# Minibinder variants against a SAM-dependent methyltransferase-like protein

The target is a SAM-dependent methyltransferase-like protein from Bacillales.

Target sequence: MFEEGVRAAEICYEFLKQGGHIRCGVPDAFFRDETYQKIVQIGGPGPKDHPAASHKIVHTYKTLTKMFETAGFEVVLLEYCDENGQFYYNEWDANDGVIFRSKRYDSRNKGDKLGFPSLIVDAIKR

Starting binder: MARLVRVRLMDDGEVIVHAGYTAEELSSPEYSQDDALVILDVRVADIPDEEARRRLIRAARELARALAQ

Folding the sequences together gives this model.
Amino acid sequence: MFEEGVRAAEICYEFLKQGGHIRCGVPDAFFRDETYQKIVQIGGPGPKDHPAASHKIVHTYKTLTKMFETAGFEVVLLEYCDENGQFYYNEWDANDGVIFRSKRYDSRNKGDKLGFPSLIVDAIKR
Amino acid sequence: MARLVRVRLMDDGEVIVHAGYTAEELSSPEYSQDDALVILDVRVADIPDEEARRRLIRAARELARALAQ
């Protein structure tokens, strides 16, 4: 799976112009909320007795960065939790693509709430 | 202004492609209203034929699958 992800990212890299990017948002394994982690680790929408109902691997900023860097990208962290569960976010440019499950756009994260954060990065072709 | 193909990968596995638009046009509500997992913009000029387009879409789908694993 890691090698497949790297290979896929390498192909995308070939198509990007210099300075181009991939923006992605995924669940964050470092967010310290038991309910959140149970939800994001539930396998796909199949029945419970289906083989695909196993738990998903949830990424951290470290694992996501490693995958994209191995494919040749420079990674910029836009929204993420650190190892202590502290959440950080930037005011990223919406013209580069909107990730709606974010601090900026998701109603679960409005105001002082942080109910459903995502790990969001730009993988940049230098 | 360069014309772009925006590839968006949804968390349900759907791939949506918008071709022939500038970055400003792609930022309008019409093209940014969904829950994309992965977004990338590729210049139309860098996709010379349908085989290249299929190769890009396949790679983007495999990337989304790896991220969802």

Nothing here is measured: every structure and every outcome is a computed prediction.

1. What happens when the binder takes D to V at position 46 and A to F at position 59? Predicted affinity falls sharply. Loop position 46 loses its faint contact with target F15, while position 59, in the second helix, still meets target I11. The binder moves, giving up contacts with target N95 and R101. The bulky ring may force that move, but neither mutation is tested alone.

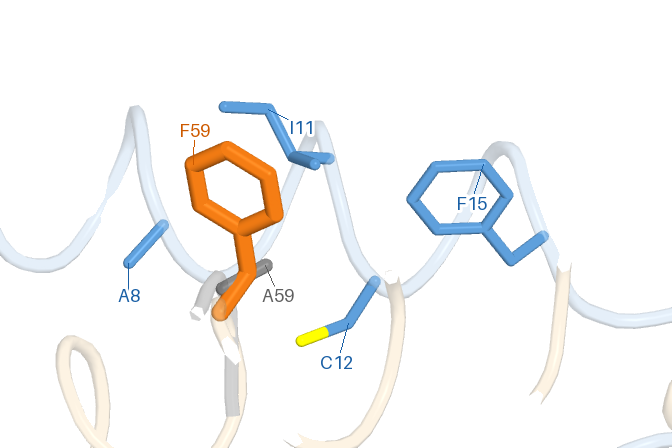
A to F at position 59, with the old side chain gray, the new one orange, and target A8, I11, C12 and F15 blue. Each close-up shows one of several predicted models, with close polar atoms joined by dashes; the discussion ignores those that don't recur across predictions.

2. What does L to E at position 37 do? By the model, the variant is far more likely to bind, and it becomes the best design so far. In this loop, leucine lies against target V26 and pairs backbones with G25; glutamate instead forms a salt bridge with target K56. The binder settles into a new position, with its L4 against target D96, so the benefit may reach well beyond one charge pair.

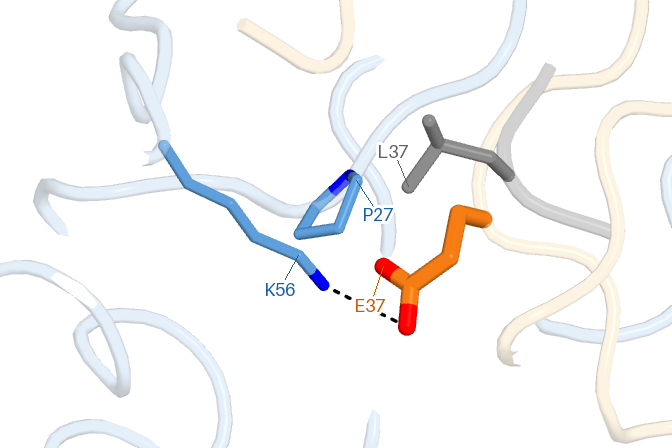
L to E at position 37 near target P27 and K56, with the old binder overlaid on the new pose.

3. How does S to F at position 27 fare? Predicted affinity drops far below that of the best design so far. This serine in the first helix only grazes target V98, and phenylalanine finds no lasting partner. The harm may be indirect, since binder L4 leaves target D96 and binder D46 loses its hydrogen bond to target H21.

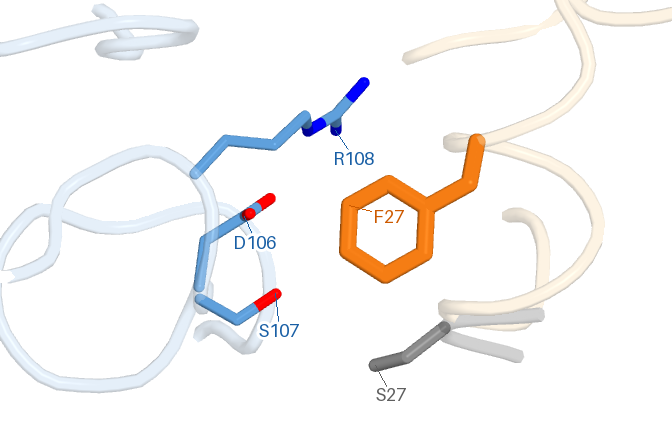
S to F at position 27 near target D106, S107 and R108, with the old binder overlaid on the new pose.

4. What follows from D to Y at position 46? The model makes binding much less likely. In the best design so far, this aspartate pairs backbones with target K17, rests against G20 and hydrogen-bonds to the H21 backbone. Tyrosine keeps none of this, suggesting that a short hydrogen-bond acceptor fits here where a large ring cannot.

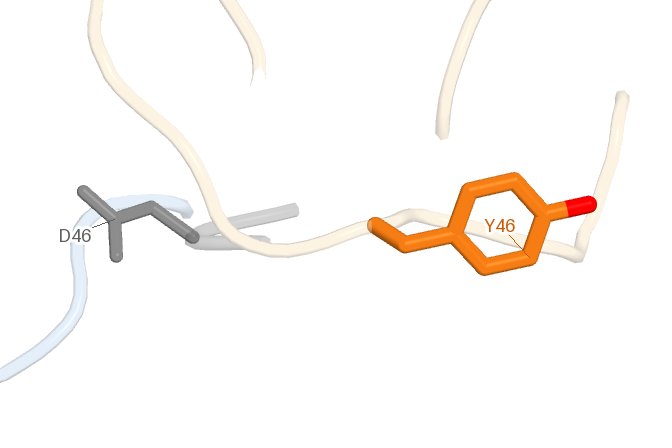
D to Y at position 46, with the old binder overlaid on the new pose.

5. What about P to I at position 48 with L to Y at position 63? Predicted affinity holds about level, and neither mutation is kept. Isoleucine extends the loop's contact from target K17 to F15 and L16. In the second helix, tyrosine stays against target G5, A9 and F68, trading M67 for A8. This largely nonpolar patch seems to accept either large side chain.

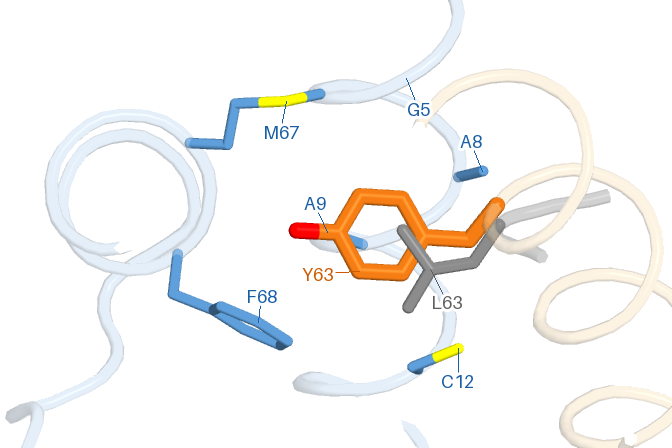
L to Y at position 63 among target G5, A8, A9, C12, M67 and F68.

6. How does the model respond to R to L at position 43? It predicts a large fall in affinity. Arginine, on the binder's third strand, forms salt bridges with target D93 and D96. Leucine touches target H21 and D96 and gains backbone hydrogen bonds, but these apparently cannot replace a positive charge beside two acidic residues.

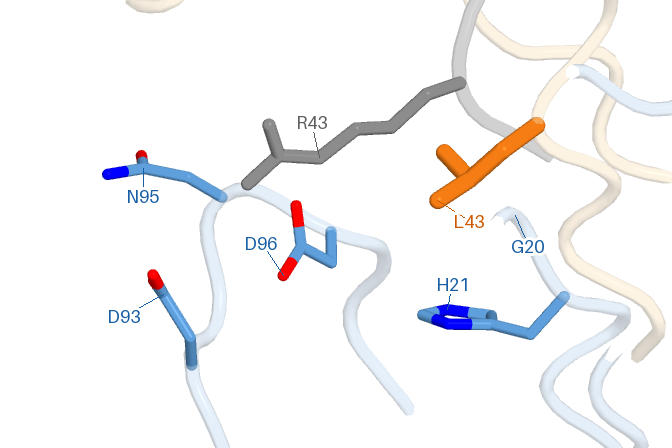
R to L at position 43 near target H21, D93 and D96.

7. What is the effect of D to Q at position 34? The variant is about as likely to bind, by the model, and is not carried forward. Both loop residues hydrogen-bond to target R101 through their own backbone, which probably explains why the side chain matters little.

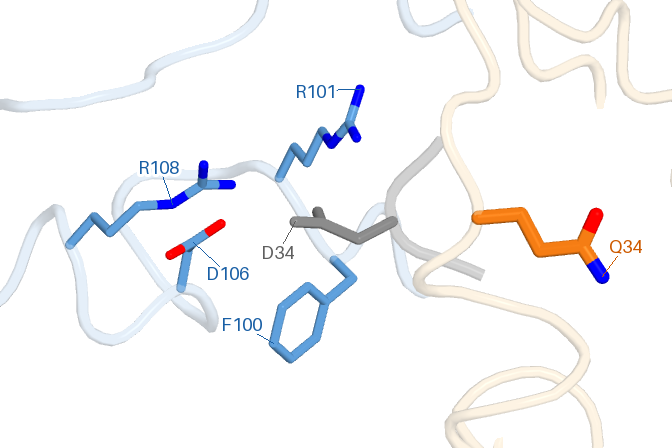
D to Q at position 34 near target F100, R101 and R108.

8. What comes of R to S at position 6 with R to K at position 43? Modelled affinity falls steeply. Position 6, on the first strand, loses its hydrogen bond to the backbone of target V98. Lysine, though positive, keeps neither salt bridge to target D93 or D96, and the binder sits differently. Arginine's reach and broad charged tip may matter, but either mutation could be responsible.

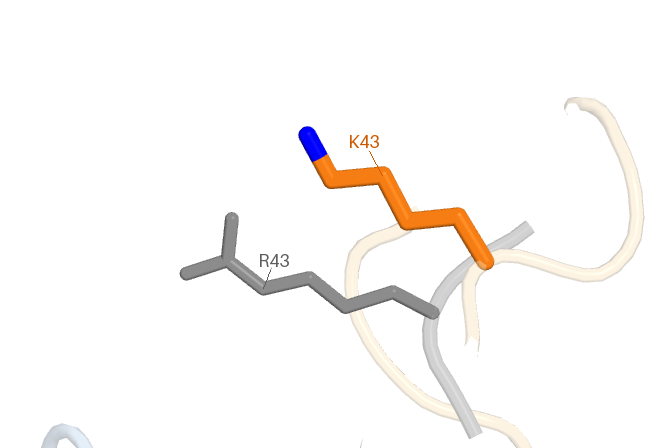
R to K at position 43, with the old binder overlaid on the new pose.

9. What does R to Y at position 43 do? Binding becomes far less likely in the model. Tyrosine lies against target H21 and D96 and hydrogen-bonds to both backbones, yet the salt bridges are gone. Leucine, lysine and tyrosine all lose this charge pairing, making it a plausible common cause.

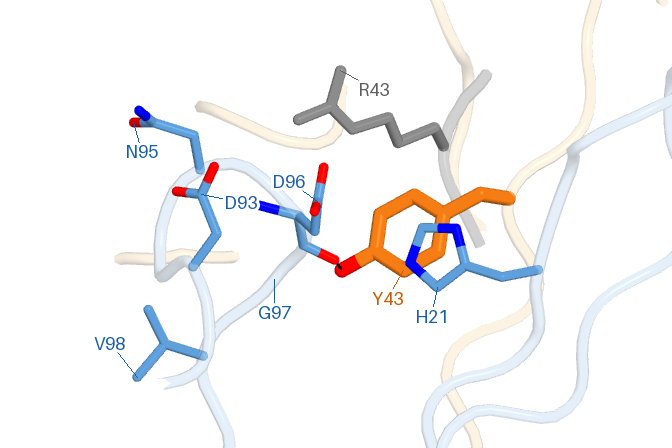
R to Y at position 43 near target H21, D93, N95 and D96.

10. How do V to H at position 38 and D to E at position 46 fare together? Predicted affinity falls a long way. Beforehand, the third-strand valine makes a nonpolar contact with target V26, and the aspartate holds target K17, G20 and H21. The model cannot place the variant reliably, so there are no new contacts to interpret or to separate the two mutations.

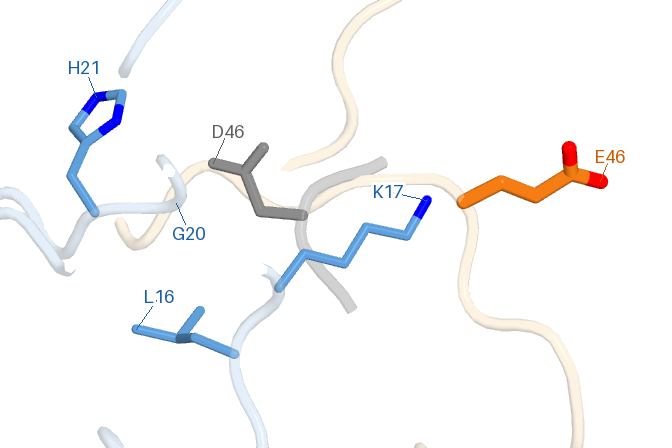
D to E at position 46 near target K17, G20 and H21, with the variant overlaid on the earlier pose.

11. What happens with A to Y at position 45? The variant is less likely to bind, by the model. The loop alanine's backbone hydrogen bond to target K17 gives way to simple packing against that residue. Binder L40 and D41 also lose contact with target I22 and G97 respectively, so the ring may disturb the neighbouring strand.

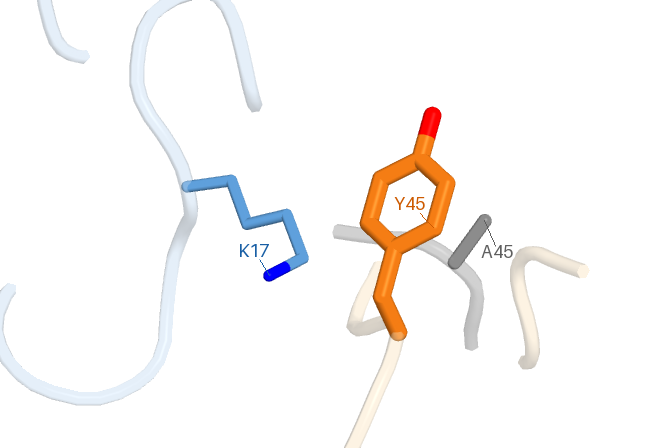
A to Y at position 45 beside target K17.

12. What about A to L at position 52? Computed affinity falls heavily. This alanine in the second helix sits against target F15, and there may be no room for more than its methyl group. That remains a guess, because the variant's placement is too uncertain to read.

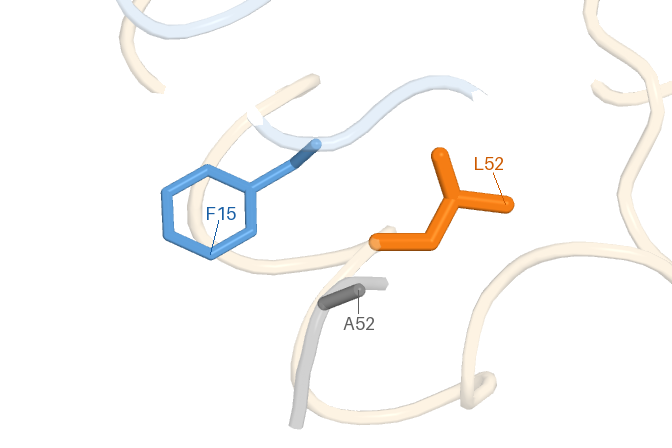
A to L at position 52 beside target F15, with the variant overlaid on the earlier pose.

13. What follows from I to E at position 16 with H to Y at position 18? Predicted affinity rises, and both mutations join E37 in the best design so far. These second-strand positions have no consistent contact with the target before or after. The contacts therefore do not explain the gain, and neither mutation can be credited alone.

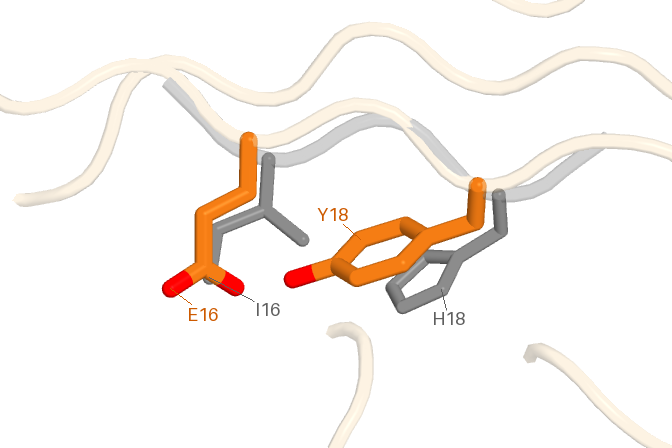
I to E at position 16 and H to Y at position 18.

14. How does the model respond to D to L at position 12 with V to T at position 42? It finds binding much less likely. Loop position 12 has no regular target partner in either form, while position 42, on the third strand, loses target I22. The binder changes position and drops links to target V98 and R108. Threonine's hydroxyl may suit a nonpolar neighbour poorly, though the loop mutation could also contribute.

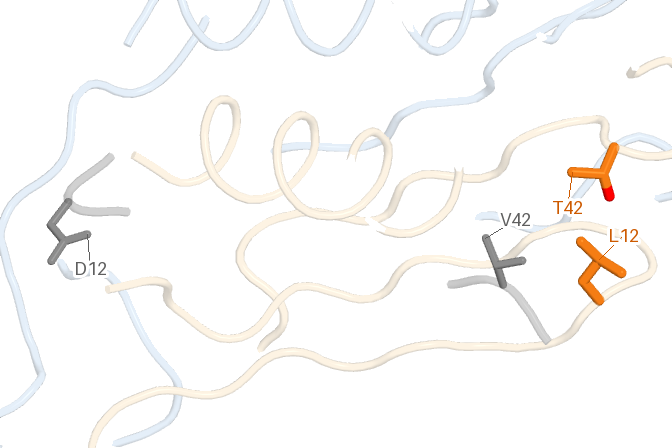
V to T at position 42 and D to L at position 12, with the old binder overlaid on the new pose.

15. What comes of D to S at position 46 with A to L at position 59? There is a large fall in predicted affinity. Leucine, like alanine, touches target I11, but serine loses the aspartate's hold on target K17, G20 and H21. That echoes round 4 and may be the cause, although extra bulk at position 59 cannot be ruled out.

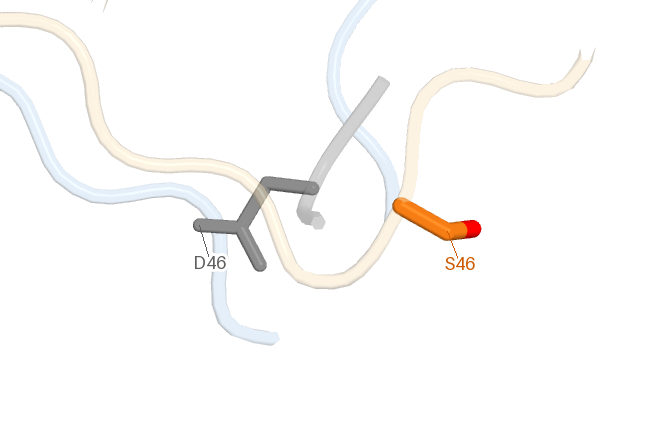
D to S at position 46, with the old binder overlaid on the new pose.

16. What is the effect of D to E at position 41 with A to E at position 45? Predicted affinity is essentially unchanged, and neither mutation is kept. Strand position 41 still pairs backbones with target R23, and the backbone at position 45 still bonds to target K17. New contacts between binder E41 and target V98 may be offset by the loss of a salt bridge between binder E37 and target R101.

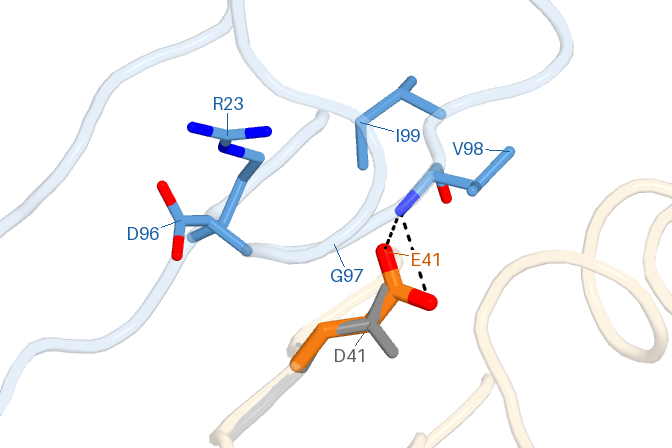
D to E at position 41 near target R23, G97 and V98.

The best design overall comes from round 13 and carries I to E at position 16, H to Y at position 18 and L to E at position 37. By the model, it is far more likely to bind than the start, and its interface is predicted with confidence.

Final binder: MARLVRVRLMDDGEVEVYAGYTAEELSSPEYSQDDAEVILDVRVADIPDEEARRRLIRAARELARALAQ

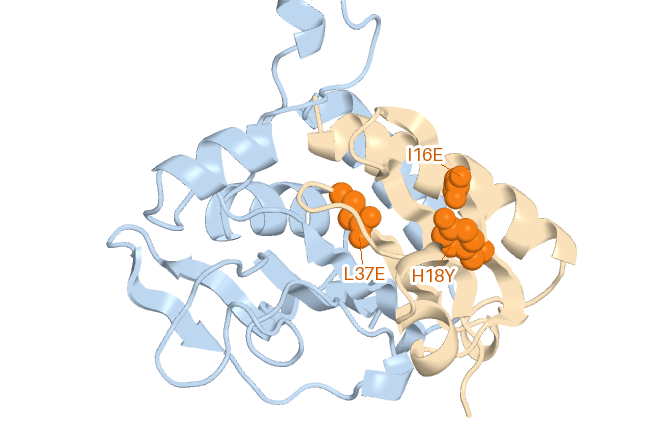
The final complex, with the target pale blue, the binder pale orange and the side chains that differ from the start as orange spheres.

Against this target, the predictions favor a binder strand that pairs backbones with target G25 and R23, here through positions 39 and 41. Nonpolar binder residues V38, I39, L40 and V42 cover target V26, I99, C24 and I22. A helix supplies a second nonpolar surface, with a small side chain at position 52 against target F15 and a large one at position 63 against target F68. Alanine is the cautious choice at position 59, where larger residues are tried only alongside mutations at position 46.

Among polar residues, the model favors arginine at binder position 43 beside target D96, and aspartate at position 46 against the target backbone. It strongly prefers glutamate to leucine at position 37, where the acid pairs with target K56 in round 2 and R101 in the final complex. Binder E16 and Y18 help as a pair, for reasons the interface does not show.

The predictions argue against replacing binder R43 or D46 and against large hydrophobic or aromatic side chains at positions 27, 45 and 52. Less certainly, they disfavor removing binder R6 or making positions 38 and 42 polar. Extra contacts alone are a poor guide, since several variants gain them while predicted affinity stays level or falls.